Fitting a nanobody to a SnoaL-like domain

The site on this bacterial SnoaL-like domain-containing protein posed a problem of mixed chemistry. Valines and methionines on its strands, together with aromatic residues on a helix, offered a greasy surface, but glutamates, lysines and arginines lay close by. A binder had to cover the one without stranding charges among the others.

Target sequence: MALKDTAQELQNLIFSGQLLEGFDKFYHPDVVMQENFEEPRQGKAYNREYEEKFLSSLEGFHGGKVTNLAVDEEKQVVFVESWMDVTIKDVGRVKMGQVAAQQWQDGQIIHERFYHA

Starting nanobody (VHH) sequence: QVQLQESGGGLVQAGGSLRLSCAASERTSSLPTMGWFRQGPGKEREFAAAISWSSGSTYYADSVKGRFTISRDNDKNTVYLQMNSLKPDDTAVYYCAAFSTPEPSPRALFGAKIYWGQGTQVTVSS

Modelled complex:
């Protein structure tokens, strides 16, 4: 399966309410994830807890989609531009956008950086 | 604990302008960002705009971008929301908020500590 198809499969899982299933399938045990230039989060177990907390904070999903997906097949890098319109518990409704820069290795993400304002 | 006091709300005709103020009782390094949410009739509270005390960086919701301007006066511990070209859909209670996030980003609101003001009513008549 080409990297583009694999990357798209992950996004389909995320936006169909199967984020943790996609995470379990496509993230390397030693994955490093980070927001902008903040402290990296090391390891799949730790990052799974982070994603679980994110999901538990959501009280509503009003829309979201991938607006652009670009692949560097030689370097195995994927860039995903997306947005979500959600309600966060005790905060309210926000629309957030991001670009995820993903380094893939052997069908698994080993590093992901989310760029957002 | 920081206290936030909004003022400047009121009744205004469509196309008009209004300026909201939010005075913070203190500024602390743990609350580096200030902003505004609003809650219209029958709607949930939604993000409108935010600003960093130190950098002055701003972020705006798409629904207000180009019409609203957030600004700060660090000496007075006050932020302002200048609202121009007001529409009936802008009718809402406007809440000032102080955030534990380092920058004014909606994504960063996940997991943030937020302190809320009491709100000020803005009514835009057609």
């Amino acid at each position: 399966m080409a990297l583009k198809d694999t990357a798209q499969e992950l996004q389909n899982l995320i936006f169909s309410g199967q984020l943790l299933e996609g995470f379990d399938k496509f993230y390397h045990p030693d994955v490093v994830m980070q927001e902008n230039f903040e402290e990296p989060r090391q390891g799949k177990a730790y990052n799974r807890e982070y994603e679980e907390k994110f999901l538990s904070s959501l009280e509503g999903f009003h829309g979201g989609k991938v607006t652009n997906l670009a692949v560097d097949e030689e370097k195995q890098v994927v860039f995903v531009e997306s947005w979500m319109d959600v309600t966060i518990k005790d905060v309210g409704r926000v629309k957030m956008g991001q670009v995820a820069a993903q380094q893939w290795q052997d069908g698994q993400i080993i590093h992901e950086r989310f760029y957002h304002a | 604990q920081v206290q936030l006091q909004e003022s400047g709300g009121g009744l205004v005709q469509a196309g008009g302008s209004l300026r909201l103020s939010c005075a913070a009782s203190e500024r602390t390094s743990s609350l580096p960002t200030m902003g505004w949410f609003r809650q219209g009739p029958g709607k949930e509270r939604e993000f409108a705009a935010a600003i960093s005390w130190s950098s002055g960086s701003t972020y705006y919701a798409d629904s207000v971008k180009g019409r609203f301007t957030i600004s700060r006066d660090n000496d007075k511990n006050t932020v302002y929301l200048q609202m121009n070209s007001l529409k009936p859909d802008d009718t809402a209670v406007y809440y000032c908020a102080a955030f534990s996030t380092p920058e004014p980003s909606p994504r960063a609101l996940f997991g943030a500590k937020i302190y809320w003001g009491q709100g000020t009513q803005v009514t835009v008549s057609s």

All structures and binding outcomes here were computational predictions, and none came from an assay. Residues are numbered sequentially along each chain, without an antibody numbering scheme.

In the starting model, the binder's framework residues R45 and F47 made backbone hydrogen bonds to target R93, while binder E44 and D62 formed salt bridges with target R93 and K95. The binder's CDR3 loop reached across the strands to the helix carrying target F54. Each step tested one mutation on the incumbent, the best design up to then.

Step 1. Y59F, applied to the starting binder, yielded about the same predicted affinity. This CDR2 residue lay against the target's terminal A117 with or without its hydroxyl, which suggested that the hydroxyl contributed little. The starting design remained the incumbent.

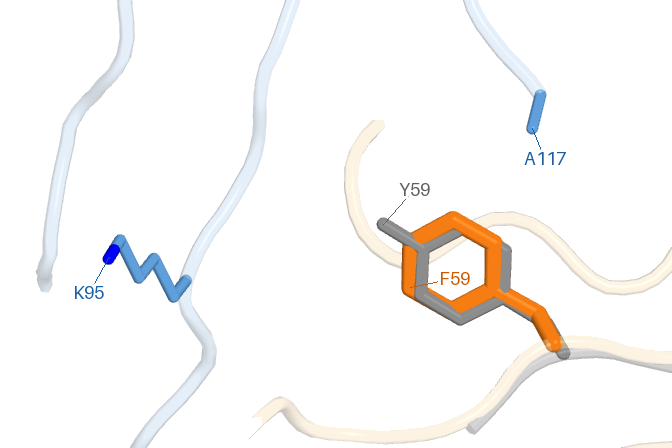
Y59F near target K95 and A117, with the old side chain gray, the new one orange and target residues blue. Here and below, any dashes link polar atoms that lie close in one sampled model; the text follows the consensus of the predictions, so the two can differ.

Step 2. For variant F99L, predicted affinity was higher than the incumbent's. Neither side chain at this CDR3 position kept a consistent contact with the target. Elsewhere, binder P106 gained target M96 and binder L109 gained target V94, while binder F37 and R107 lost those same partners, V94 and M96 respectively. The smaller residue may have let the loop settle differently. F99L was carried forward.

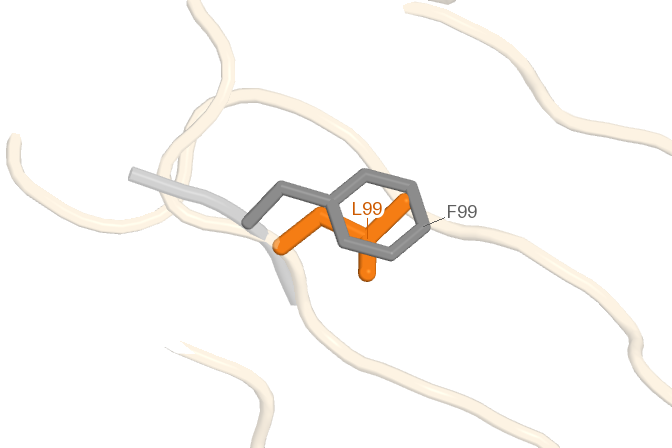
F99L, with no target residue near enough to be drawn.

Step 3. The F110Y variant was predicted to bind worse. In CDR3, phenylalanine had rested on target F54 and S57. Tyrosine also reached target Y50 and K53 and hydrogen-bonded to the F54 backbone, but the contacts just gained by binder P106 and L109 disappeared. Accommodating the hydroxyl perhaps drew the loop off the strands. F110 stayed.

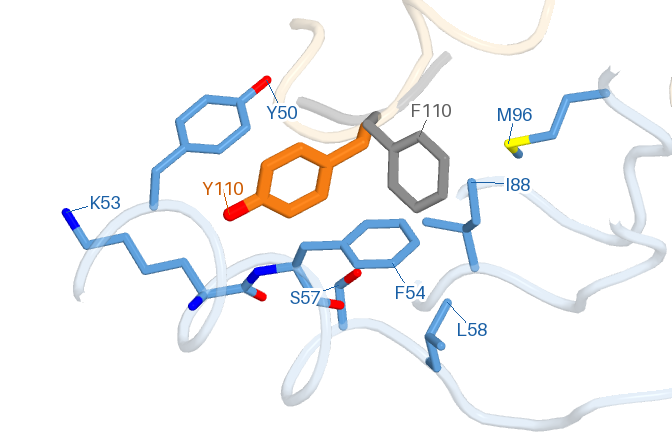
F110Y beside target Y50, K53, F54 and S57.

Step 4. When A108E was introduced, the model showed tighter binding. The CDR3 alanine had no lasting partner, whereas glutamate lay against target E35 and near E38, an unpromising place for another negative charge. However, binder P102, E103 and P104 gained contacts with target E38, N36 and M96 respectively, and binder S105 let go of target A117. The benefit plausibly came from this reseating of the loop. A108E joined F99L in the incumbent.

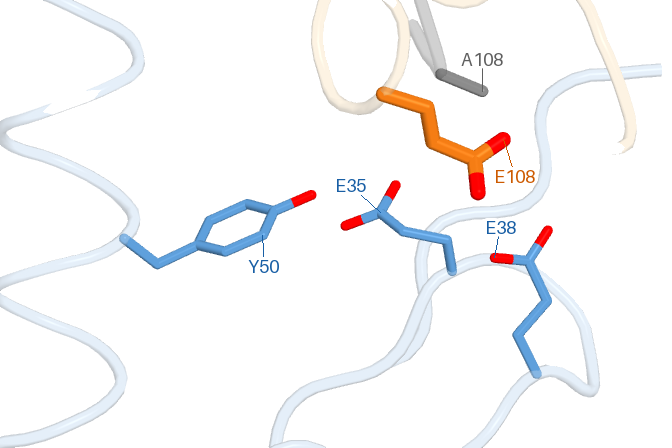
A108E near target E35, E38 and Y50, with the old binder laid onto the new pose.

Step 5. L109W yielded a much looser binder in the prediction. The CDR3 leucine had sat against target V91 and V94, while tryptophan only grazed these and I88. The contacts that binder P102, E103 and P104 had acquired in step 4 also went. The indole was probably the wrong shape for this patch, and L109 was kept.

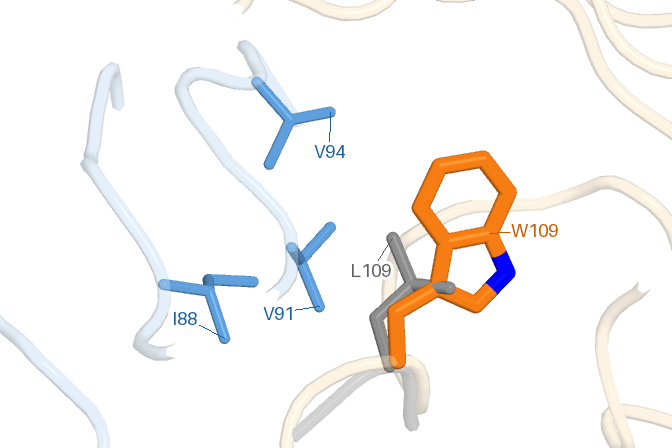
L109W beside target I88, V91 and V94.

Step 6. Variant E108R had lower predicted affinity than the incumbent. Arginine replaced the like-charge approach to target E38 with a salt bridge and touched target H116, both attractive on paper. But binder P102 and E103 lost their hold on target E38 and N36, and binder S105 returned to target A117. Loop placement seemed to outweigh local charge pairing, and E108 stayed.

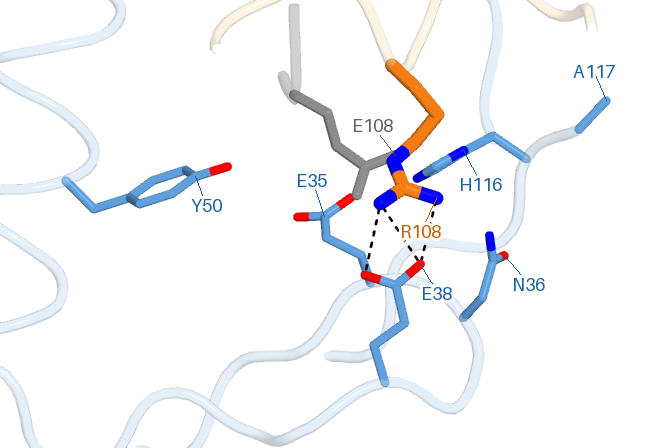
E108R among target E35, E38 and H116.

Step 7. The R107L variant was expected to bind far worse. This CDR3 arginine had formed salt bridges with target E35 and E51 and lain against F114 and H116, despite the nearby positive charge of target R41. Leucine touched target M96, Q98 and H116 but could not pair with the acids, the likely cause of the loss. R107 was retained.

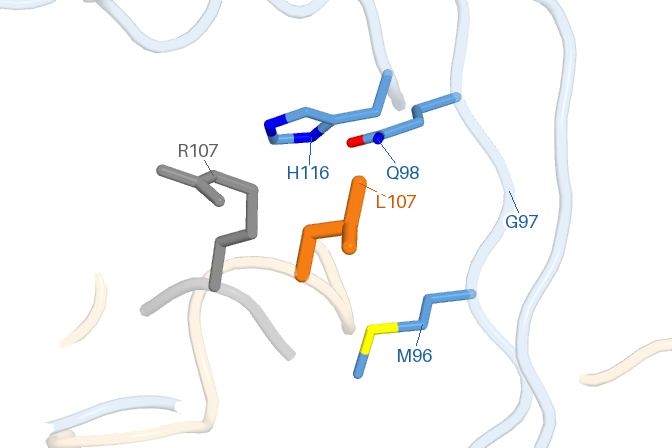
R107L near target M96, Q98 and H116, with the old binder laid onto the new pose.

Step 8. With S105N introduced, modelled binding became much looser. Asparagine preserved the CDR3 serine's hydrogen bond to target H116 and added one to the A117 backbone, yet neighbouring binder P106 lost target M84. The longer side chain may have displaced the proline, although the contacts hardly explained so large a drop. The incumbent stood.

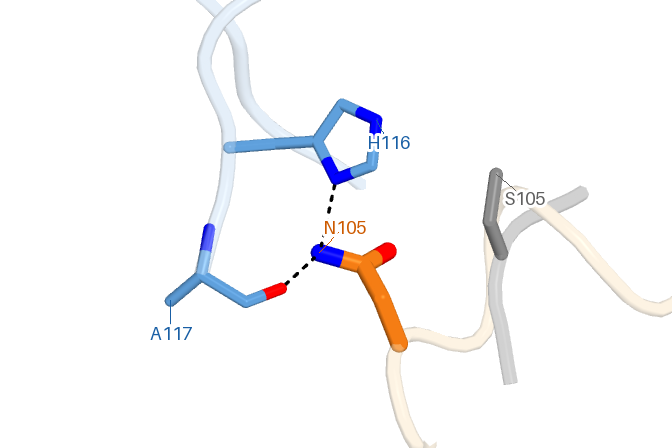
S105N beside target H116 and A117, with the old binder laid onto the new pose.

Step 9. L109I yielded a far weaker predicted binder. Isoleucine still met target V91 and V94, but binder F47 lost V94, binder E103 lost target N36, and binder S105 moved back to target A117. Since both an isomer and the bulkier tryptophan had fared badly, leucine's particular shape appeared to matter beyond its hydrophobicity. L109 again stayed.

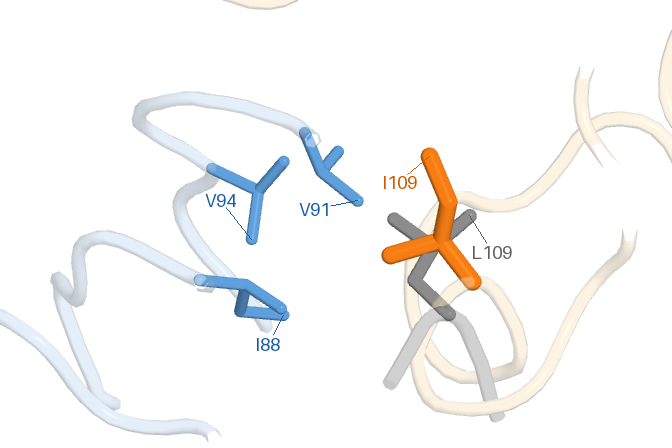
L109I beside target I88, V91 and V94.

Step 10. For variant Y59M, computed affinity was far below the incumbent's. Tyrosine had by now only brushed target M96 and A117, and methionine brushed A117 alone. The salt bridge from binder D62 to target K95 vanished, as did contacts from binder P102 and E103. So slight a local change did not account for these wider losses. Y59 was kept.

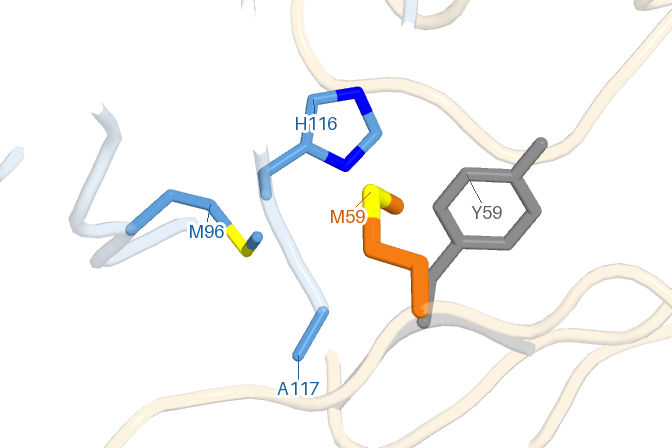
Y59M near target M96, H116 and A117, with the old binder laid onto the new pose.

Step 11. The S105K variant was predicted to bind much worse. Lysine gave up the serine's hydrogen bond to target H116 and lay against A117, while binder P102 and E103 lost target E38 and N36. Together with the asparagine result, this suggested that the position needed a small side chain. The serine remained.

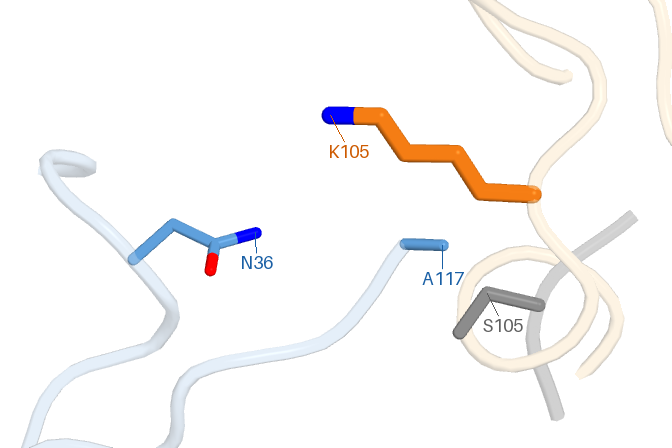
S105K near target N36 and A117, with the old binder laid onto the new pose.

Step 12. On introducing P102L, predicted binding held steady. The CDR3 proline had leaned on target E38, and leucine made only glancing contact with it. Nothing else changed, so this contact looked dispensable. The incumbent was unchanged.

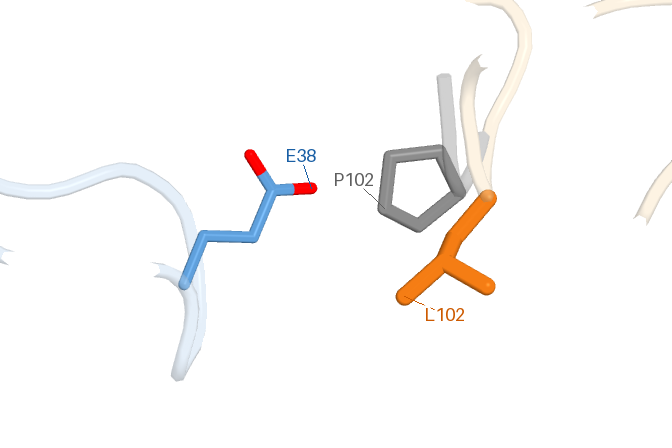
P102L beside target E38.

Step 13. P106E yielded a far looser binder in the model. The CDR3 proline had nestled among target M84, V86, V94 and M96, whereas the glutamate variant could not be placed reliably, leaving no new contacts to interpret. A carboxylate would be costly to bury there, and removing proline would also loosen the loop's backbone. P106 stayed.

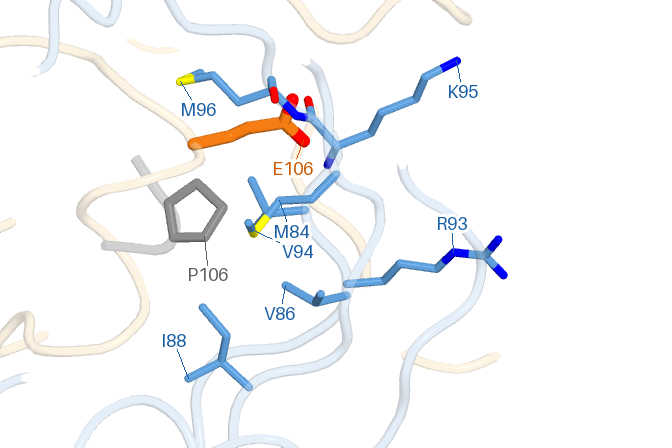
P106E near target M84, V86, V94 and M96, with the variant laid onto the earlier design's pose.

Step 14. Variant Y59R had predicted affinity similar to the incumbent's. Arginine lay more fully against target M96 and A117 than tyrosine had, but binder P104 lost M96 and binder E103 lost target N36. A flat group, whether aromatic or guanidinium, might explain why phenylalanine and arginine were tolerated and methionine was not. The mutation was not adopted.

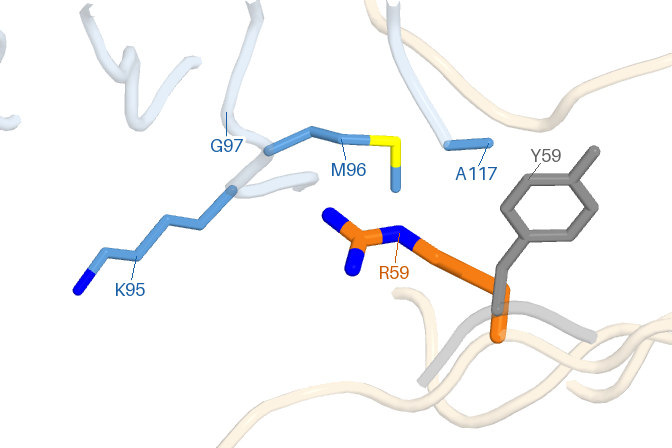
Y59R near target K95, M96 and A117.

Step 15. The E108F variant was expected to bind far worse. Phenylalanine touched target E35, E38 and H116, but binder E103, P104 and S105 lost contacts with target N36, M96 and H116 respectively. A ring would shield the acids from water without pairing with them, and like arginine it seemed to undo the loop arrangement seen with glutamate. E108 was retained.

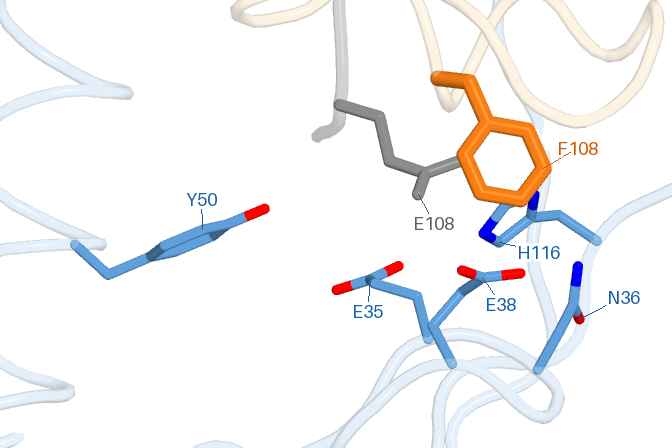
E108F among target E35, E38 and H116.

Step 16. When F110P was introduced, predicted binding fell sharply. Phenylalanine had covered target Y50, K53, F54 and S57, and with proline no trustworthy complex emerged. Proline presumably could not reach across that helix face and may also have distorted the loop. The incumbent stood.

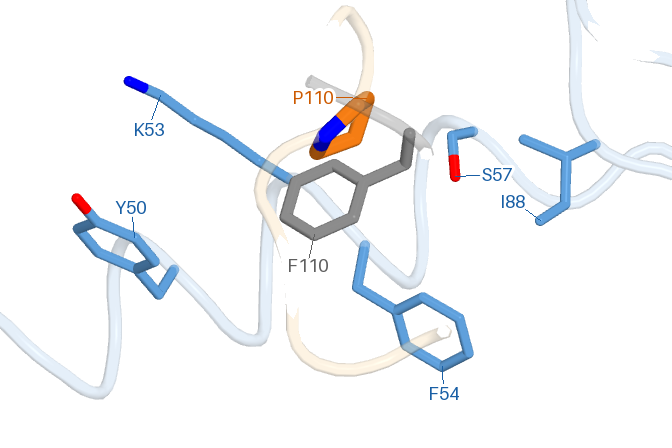
F110P near target Y50, K53, F54 and S57.

Step 17. E103T yielded a tighter predicted binder. The CDR3 glutamate had hydrogen-bonded to target N36 but sat near the like charge of target E38. Threonine gave up both and kept the contact with target H116, while binder E44 lost a hydrogen bond to target H62. Relief of repulsion probably outweighed the lost bonds, so losing N36 was unlikely by itself to explain the earlier setbacks. E103T was carried forward.

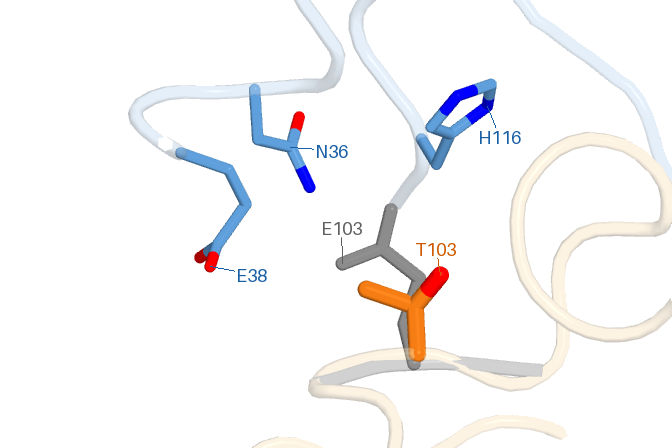
E103T near target N36, E38 and H116.

Step 18. For variant P102G, computed affinity was similar to the incumbent's. Glycine scarcely reached target E38, and binder S105 lost its hydrogen bond to target H116. As with leucine, giving up the proline appeared to cost little. The incumbent was unchanged.

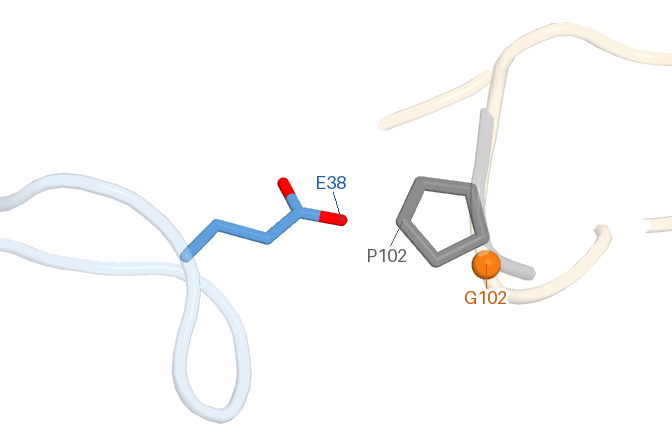
P102G beside target E38.

The best design overall was F99L/E103T/A108E. It was predicted to bind far better than the starting nanobody, with a confidently modelled interface.

Final sequence: QVQLQESGGGLVQAGGSLRLSCAASERTSSLPTMGWFRQGPGKEREFAAAISWSSGSTYYADSVKGRFTISRDNDKNTVYLQMNSLKPDDTAVYYCAALSTPTPSPRELFGAKIYWGQGTQVTVSS

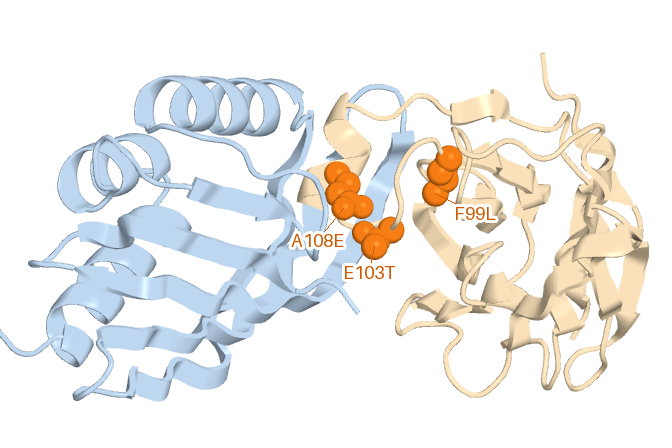
The final complex, with the target pale blue, the binder pale orange and the side chains that differ from the start as orange spheres.

The predictions favored a binder whose interface was carried by CDR3 positions 105 to 110. The target called for a small serine at 105 beside its H116, proline at 106 against its M84, V86, V94 and M96, and arginine at 107 to pair with its E35 and E51. It preferred leucine at 109 against its V94 and phenylalanine at 110 on the helix around its F54. Framework contacts along target D90 to K95 persisted, although their importance was never tested by mutation.

Glutamate at binder position 108 and leucine at 99 were favored, apparently for how they seated the loop, as was neutral threonine at 103 in place of an acid near target E38. Position 102 was permissive, and 59 accepted aromatics or arginine. The changes to avoid, on these predictions, were larger residues at 105, charge at 106, loss of the cation at 107, arginine or phenylalanine at 108, bulk or beta-branching at 109, tyrosine or proline at 110, and methionine at 59. An added hydrogen bond or salt bridge was no guarantee of better predicted binding when the rest of the loop lost contacts in exchange.